# Substitutions in a minibinder against a metagenomic tail protein

The target was a tail protein from metagenomes.

Target sequence: MADTTTKMWGIGGRTITVAVTRAIAAAGDYTAEDVVSDSATAGTAITFDGICKGLGGAGYIKNASILCSQTGLTCGLRLYLYRVTPTAGALNDNVANTSVHTTDRPNYVGYINFVAMSDKGGNSETISTPSTTTSGLPLAFNCASGDDALYGILVALDAETAETAGMTMVISLTSEIQ

Starting binder sequence: HSEDEEIDEELEKMYQNMAKNFQEQVRNGELSPEEQEQRRAILQALQAMIEKRKQERERALQQ

Co-folded model of the target and the binder:
Amino acid sequence: MADTTTKMWGIGGRTITVAVTRAIAAAGDYTAEDVVSDSATAGTAITFDGICKGLGGAGYIKNASILCSQTGLTCGLRLYLYRVTPTAGALNDNVANTSVHTTDRPNYVGYINFVAMSDKGGNSETISTPSTTTSGLPLAFNCASGDDALYGILVALDAETAETAGMTMVISLTSEIQ
Amino acid sequence: HSEDEEIDEELEKMYQNMAKNFQEQVRNGELSPEEQEQRRAILQALQAMIEKRKQERERALQQ
Repeated sequence: MADTTTKMWGIGGRTITVAVTRAIAAAGDYTAEDVVSDSATAGTAITFDGICKGLGGAGYIKNASILCSQTGLTCGLRLYLYRVTPTAGALNDNVANTSVHTTDRPNYVGYINFVAMSDKGGNSETISTPSTTTSGLPLAFNCASGDDALYGILVALDAETAETAGMTMVISLTSEIQ
Repeated sequence: HSEDEEIDEELEKMYQNMAKNFQEQVRNGELSPEEQEQRRAILQALQAMIEKRKQERERALQQ
């Protein structure tokens, strides 16, 4: 089961939106700080490929969103972002990831907070903008030399019981490129 | 085939639900210009995602 990523330029060519679609293992009910990912045993970081213009590019993440096919989700979420795939922090679904591991900190960009998800008539969603309380936006970033991606670890901020194994999430970032 | 089809069906439903909700929110004056721009970008990304996955499936079937 592989992620699918799309990249869309904004009107005027100054913004990029990258969306990543993945199935979520949802191996058990989430508790605060549990990773939300594609596998309970071989979890992967979310790859936001093409988030900047060219290799080693820079910008600001100005907006972010999470959509989920499962209705009734109510947890808040946090997305930790890195320049390189994290190697020491937990990536497996339903395993706690409580802080940025010291091994991965040199490549750490920052995090984005999402308020509690809400049901919008058949799916759950949450959207973060610079005006969203404690969102962490806008978030400055630069990609690693030779790369145009950022790598994310998504965690639940609250307990969640409405999750369903195999539910589809779409995680989107919009960058203003430099 | 069934896991990919389920994801594609779920994406289509998510797109349609979000598009319907967006139209209502705009009509009701519930969104600032910034919020409208963001939701439009998300809808465009979903549409591109659905089309990309459809094309990848069609190419796989023709080989």

All structures and effects on binding were computed from models of the complex, and none was measured.

## 1. Met49 to Leu

Changing binder Met49 to Leu left predicted binding essentially unchanged. From helix 2, methionine lay against target strand residues Thr4 to Thr6 and Ala19 to Thr21. Leucine covered nearly the same patch, exchanging target Val20 for Val170, as might be expected of a similarly sized hydrophobic residue. The starting design remained the parent.

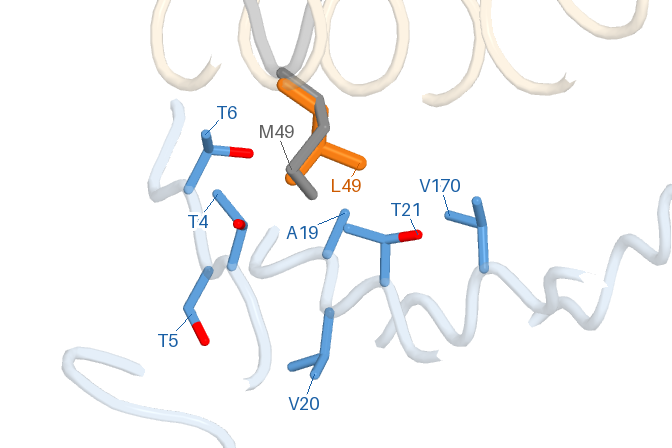
Met49 to Leu near target Thr4, Thr6, Thr21 and Val170, with the old side chain gray, the new one orange and target residues blue. Each close-up shows one of several predicted models, with close polar atoms joined by dashes; a bond that most other predictions lack is treated as absent in the text.

## 2. Asn17 to His, Gln38 to Asn, Met49 to Ser and Lys52 to Asn

Together, Asn17 to His, Gln38 to Asn, Met49 to Ser and Lys52 to Asn greatly reduced predicted binding. His17 kept a hydrogen bond to the target Gly121 backbone, but Asn38 no longer reached target Ile127. Ser49 replaced methionine's broad packing with a hydrogen bond to target Thr6, and Asn52 lost the bond to the target Thr5 backbone. Binder Leu46 also lost its packing. Shortening several helix 2 side chains probably stripped away too much contact, and the variant was discarded.

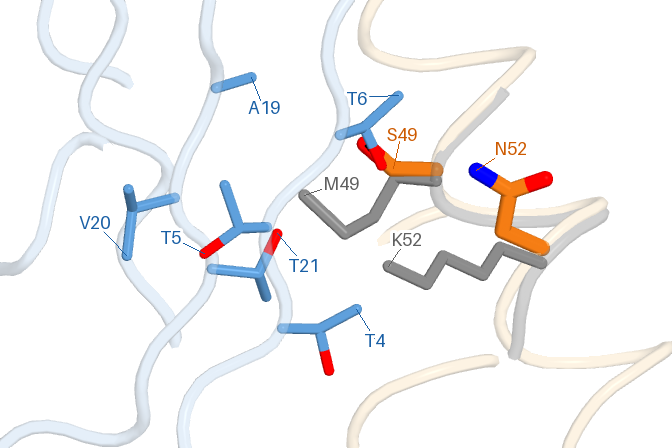
Met49 to Ser and Lys52 to Asn beside target Thr4, Thr5, Thr6 and Ala19.

## 3. Gln25 to Met and Ala41 to Val

Predicted binding improved when Gln25 to Met was combined with Ala41 to Val. Position 25 in helix 1 made no stable target contact as either residue. In helix 2, Ala41 had only grazed target Thr17, whereas the larger valine rested against it. This added packing was the likelier cause, although neither substitution was tested alone. The variant became the parent.

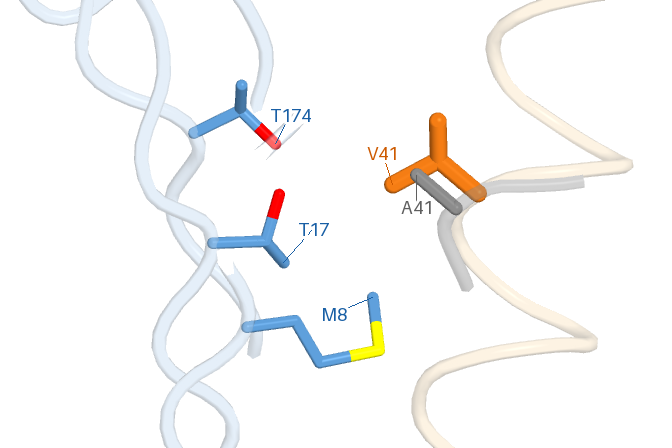
Ala41 to Val with target Met8, Thr17 and Thr174.

## 4. Ala48 to Ser

Ala48 to Ser in helix 2 had little effect on predicted binding. Serine stayed against target Met8 and added a hydrogen bond to target Thr6, while binder Lys52 lost its packing with target Thr4 and Thr6. The gain and loss may have offset each other, and the parent was retained.

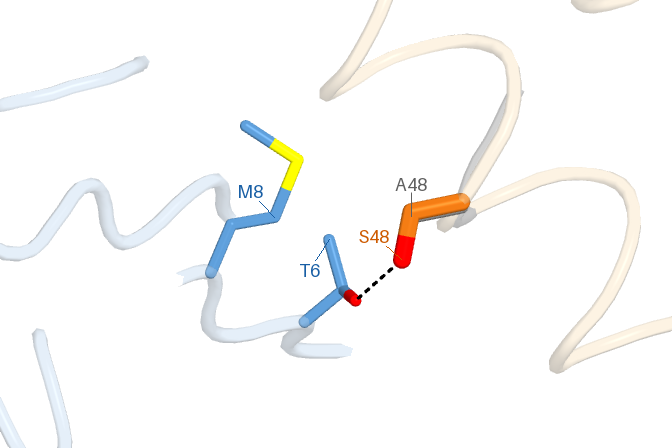
Ala48 to Ser beside target Thr6 and Met8.

## 5. Glu3 to Lys

Glu3 to Lys, near the start of helix 1, improved predicted binding. The parent's glutamate had no persistent target contact, and lysine only brushed target Ala23 and Gly166. Such light contacts did not explain the improvement, though the charge reversal may have contributed. Lys3 was carried forward.

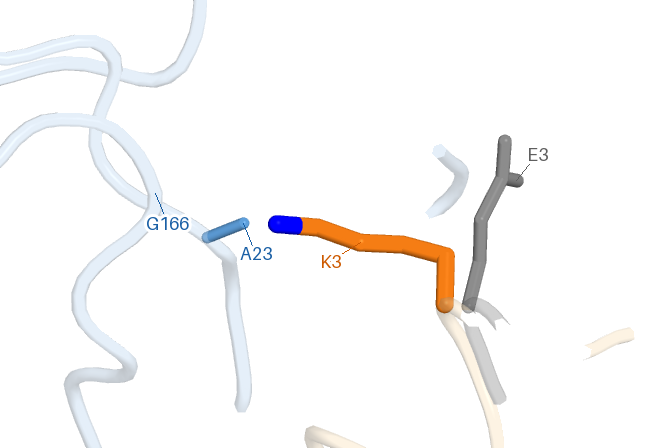
Glu3 to Lys near target Ala23 and Gly166.

## 6. Gln38 to Leu and Ala48 to Asp

With Gln38 to Leu and Ala48 to Asp, both in helix 2, predicted binding stayed about the same. Leucine lay against target Asn63 and Ile127 as glutamine had, suggesting that the amide was dispensable. Asp48 only skimmed target Thr6 and Met8. New packing by binder Lys3, Asn21 and Val41 brought no evident benefit, and the variant was not adopted.

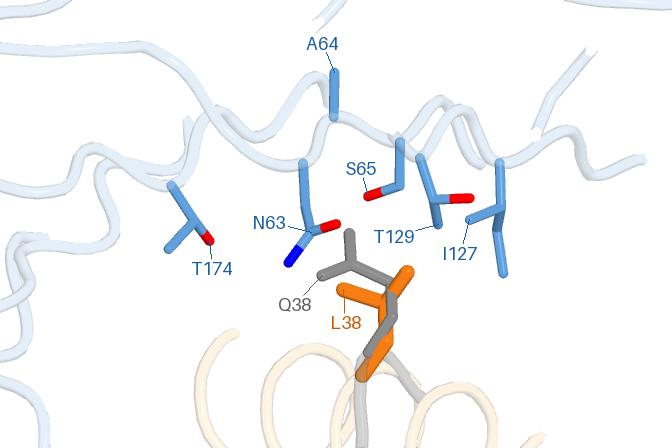
Gln38 to Leu among target Asn63, Ser65, Ile127 and Thr129.

## 7. Asn17 to Asp and Glu34 to Leu

The variant carrying Asn17 to Asp and Glu34 to Leu showed sharply reduced predicted binding. Asp17 in helix 1 placed a negative charge beside the target loop spanning Gly121 to Asn123. In helix 2, Leu34 gave up glutamate's hydrogen bond to target Ser131 and instead touched target Asn63. Binder Met14 and Leu46 also lost packing with target Asn123 and Leu67, respectively. Either the new charge or the missing bond could have unsettled the interface, and the parent was kept.

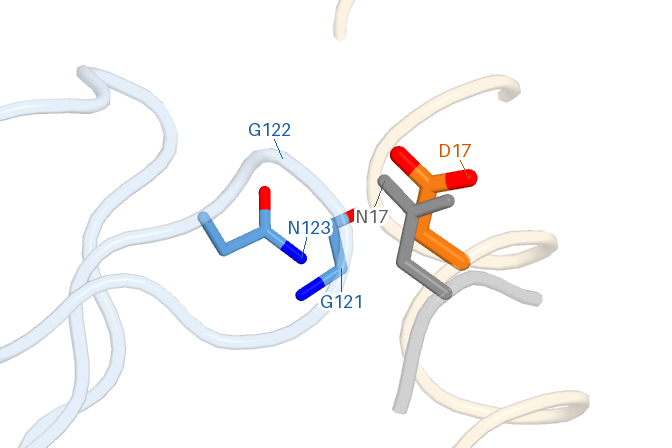
Asn17 to Asp beside target Gly121, Gly122 and Asn123.

## 8. Glu10 to Asp, Met18 to Phe, Gln38 to Leu and Met49 to Leu

Combining Glu10 to Asp, Met18 to Phe, Gln38 to Leu and Met49 to Leu improved predicted binding. In helix 1, Asp10 preserved the hydrogen bonds to target Ser69 and Thr168 with a shorter side chain, and Phe18 set an aromatic ring against target Leu67. Binder Ile7 gained contact with target Ala23, while binder Met14 added packing with target Thr168 and a hydrogen bond from its own backbone to target Asn123.

Both leucines largely reproduced the old contacts and had appeared in neutral variants (1 and 6). A closer fit of helix 1 was therefore a plausible explanation, but no single substitution could be credited. All four entered the new parent.

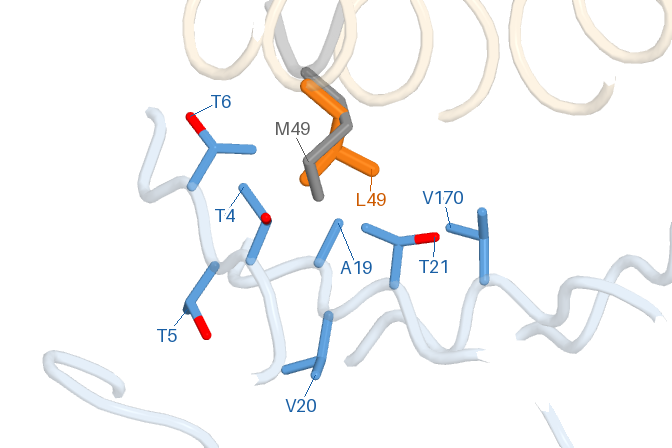
Met49 to Leu with target Thr4, Thr6, Ala19, Thr21 and Val170.

## 9. Leu11 to Phe, Arg39 to Tyr, Ile42 to Phe and Lys52 to Ile

Leu11 to Phe, Arg39 to Tyr, Ile42 to Phe and Lys52 to Ile caused a large reduction in predicted binding. The variant could not be placed reliably on the target, so its contacts were unknown. In the parent, Leu11 touched target Thr21, Ile42 sat among target Ser65, Leu67 and Ile127, Arg39 formed a salt bridge with target Glu125, and Lys52 bonded to the target Thr5 backbone. Aromatic crowding and the removal of those polar interactions were both possible causes. None of the substitutions was kept.

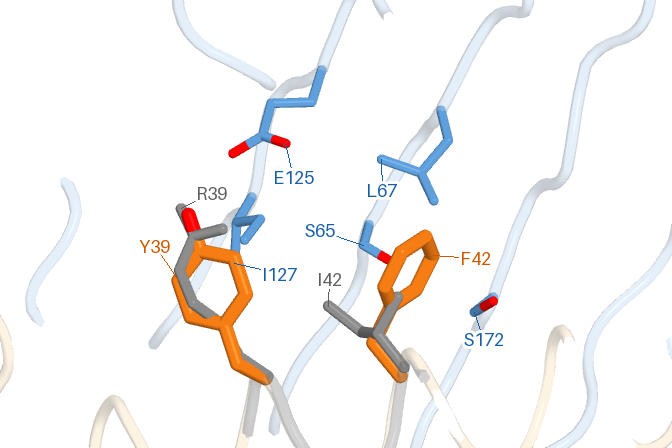
Ile42 to Phe and Arg39 to Tyr, superimposed on the parent's pose, near target Ser65, Leu67, Glu125 and Ile127.

## 10. Ile7 to Met and Leu46 to Trp

After Ile7 to Met and Leu46 to Trp, predicted binding was greatly reduced. Met7 in helix 1 retained target Ala23 and also reached target Arg22. Trp46 in helix 2 met target Leu67 and Val170 as leucine had, but binder Met14 lost contact with that valine. The bulky indole may have crowded this shared hydrophobic patch, although its effect was not isolated. The parent was retained.

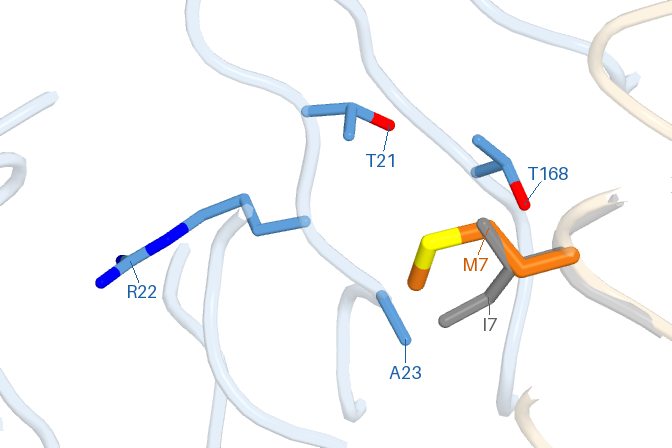
Ile7 to Met near target Thr21, Arg22, Ala23 and Thr168.

## 11. Leu38 to Ile, Arg40 to Lys, Ile42 to Phe and Leu49 to Lys

The helix 2 substitutions Leu38 to Ile, Arg40 to Lys, Ile42 to Phe and Leu49 to Lys strongly reduced predicted binding. Ile38 added contact with target Thr129, position 40 stayed off the interface, and Phe42 exchanged target Ile127 for Val170 and Ser172. Lys49 formed hydrogen bonds with target Thr4, Thr6 and Ala19 but lost much of leucine's packing. Those bonds may not have repaid the cost of removing a charged group from water. Binder Met14, Asn17 and Ala48 also lost contacts, and the variant was rejected.

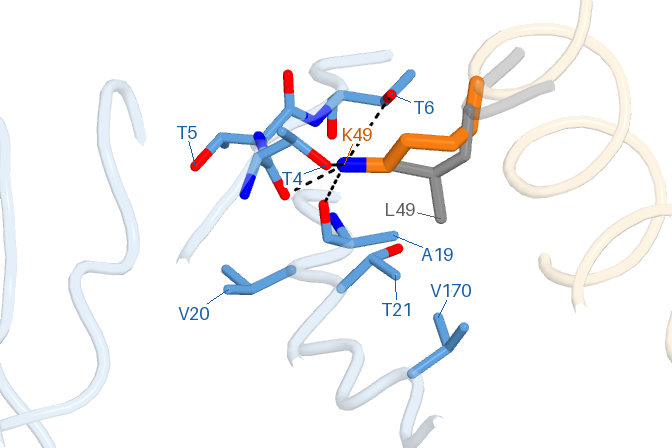
Leu49 to Lys among target Thr4, Thr6, Ala19 and Thr21.

## 12. Val41 to Thr

Val41 to Thr left predicted binding effectively unchanged. Both side chains rested on target Thr17. Threonine has nearly the same branched shape as valine, so shape may have mattered more than polarity at this helix 2 position. The parent kept valine.

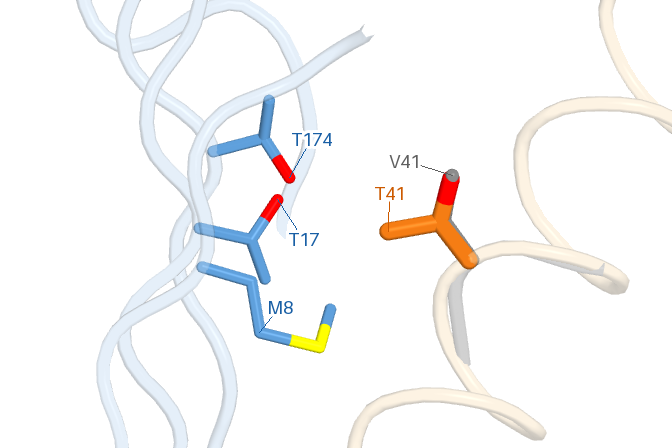
Val41 to Thr with target Met8, Thr17 and Thr174.

## 13. Glu6 to Lys

Glu6 to Lys in helix 1 made no appreciable difference to predicted binding. Glutamate had no lasting target contact, whereas lysine donated a hydrogen bond to the target Gly166 backbone. A bond from a flexible side chain competing with water may have been worth little. The substitution was not carried forward.

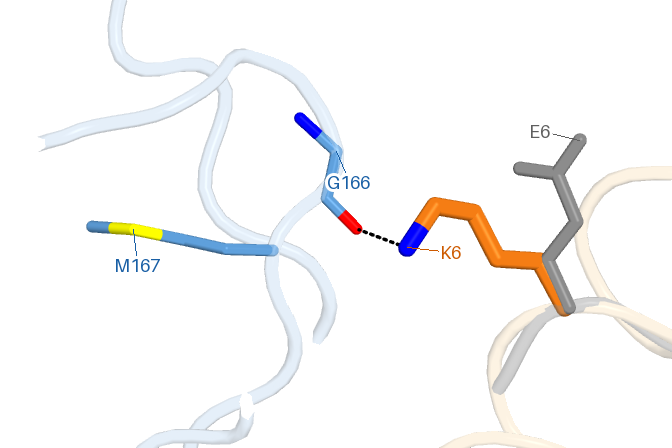
Glu6 to Lys beside target Gly166 and Met167.

## 14. Arg27 to Lys

With Arg27 to Lys, predicted binding remained close to that of the parent. This helix 1 position kept its positive charge and engaged the target in neither model, consistent with the neutral result. Arginine was retained.

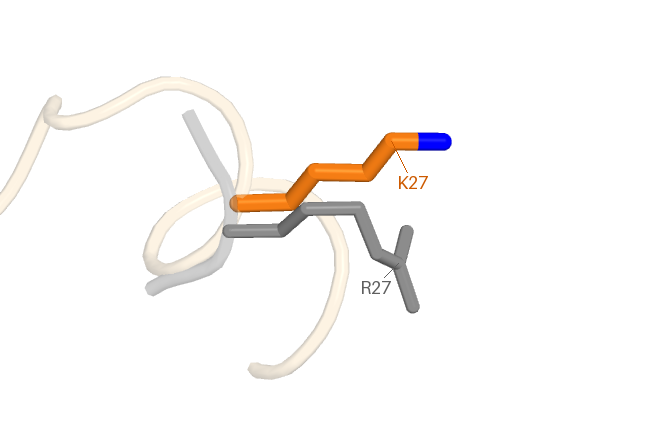
Arg27 to Lys, with no target residue near enough to be drawn.

## 15. Asp10 to Phe, Asn21 to Gln, Leu38 to Ser and Leu49 to Phe

When Asp10 to Phe, Asn21 to Gln, Leu38 to Ser and Leu49 to Phe were combined, predicted binding was severely reduced. No dependable model of the complex emerged, leaving only the parent's contacts as a guide. Phenylalanine could not supply aspartate's hydrogen bonds to target Ser69 and Thr168, and Ser38 was probably too small to cover target Asn63 and Ile127. Phe49 may have overfilled leucine's site, while Gln21 lengthened a side chain that had touched target Lys120. The variant was discarded.

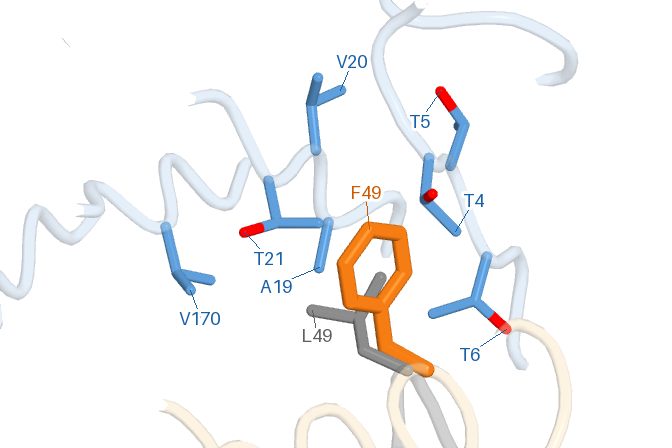
Leu49 to Phe, superimposed on the parent's pose, near target Thr4, Thr6, Thr21 and Val170.

## 16. Glu9 to Lys

Glu9 to Lys produced essentially no change in predicted binding. Neither residue made a stable target contact. Together with variant 13, this suggested that adding positive charge to helix 1 was not beneficial in itself. The parent was kept.

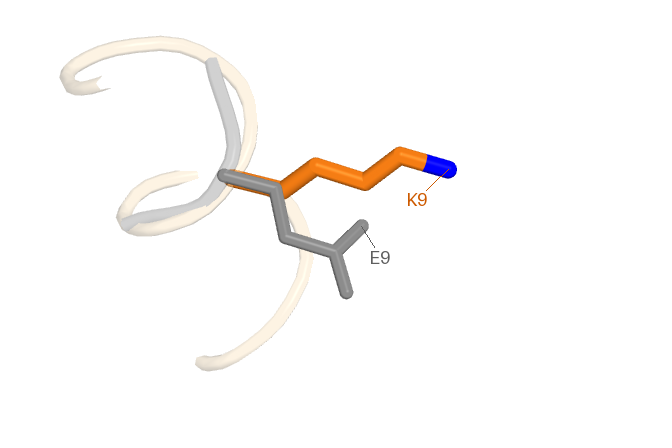
Glu9 to Lys, with no target residue close enough to appear.

## 17. Val41 to Thr and Ala48 to Asp

Pairing Val41 to Thr with Ala48 to Asp left predicted binding about level with the parent, which was retained. Thr41 stayed on target Thr17 and also reached target Met8, while Asp48 lay against target Thr6 as alanine had. Both helix 2 positions again appeared to tolerate small polar side chains.

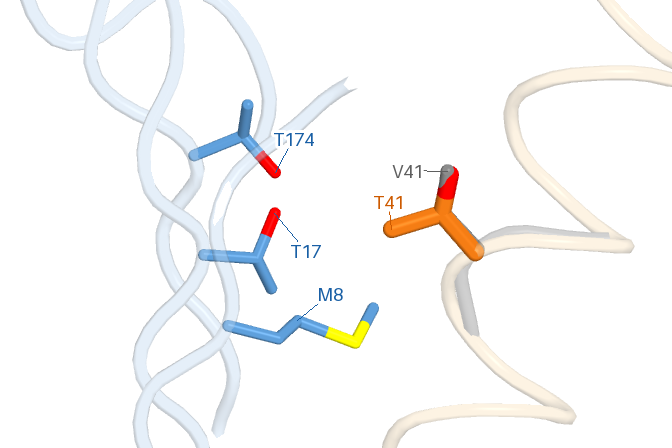
Val41 to Thr beside target Met8, Thr17 and Thr174.

## 18. Lys54 to Arg

Following Lys54 to Arg, predicted binding was practically unchanged. The exchange preserved the charge at a position late in helix 2 where neither side chain held a target contact. It was not adopted.

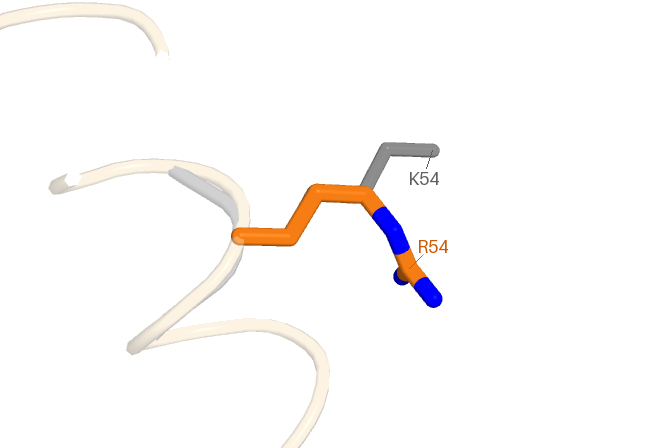
Lys54 to Arg, with no target residue near enough to be shown.

## Final design

Variant 8 was the best design overall, with a confidently modelled interface and greatly improved predicted binding relative to the start. It carried Glu3 to Lys, Glu10 to Asp, Met18 to Phe, Gln25 to Met, Gln38 to Leu, Ala41 to Val and Met49 to Leu.

Final binder sequence: HSKDEEIDEDLEKMYQNFAKNFQEMVRNGELSPEEQELRRVILQALQALIEKRKQERERALQQ

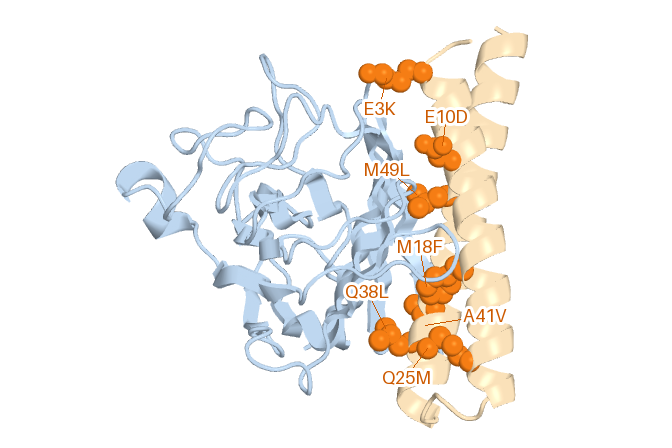
The final complex, with the target pale blue, the binder pale orange and side chains that differ from the start as orange spheres.

## What the predictions favored

The predictions favored two helices covering the target's strands with mostly medium-sized hydrophobic side chains. Binder Met14, Phe18, Ile42 and Leu46 gathered around target Leu67. Leucine or methionine suited position 49 on the target's threonine-rich patch, leucine or glutamine suited position 38 beside target Ile127, and valine or threonine suited position 41 against target Thr17.

Polar contacts bordered this core: aspartate or glutamate at position 10 bonded to target Ser69 and Thr168, Asn17 to target Asn123, Arg39 to target Glu125, and Lys52 and Arg53 to target Thr5 and Thr4. Lysine was preferred over glutamate at position 3, whereas the substitutions tried at binder positions 6, 9, 27, 48 and 54 mattered little.

The evidence on what to avoid came entirely from combined substitutions, so individual blame remained uncertain. The predictions disfavored variants that put large aromatic residues at positions 42 or 46, placed serine, lysine or phenylalanine at position 49, or removed the polar interactions of positions 10, 34, 39 or 52.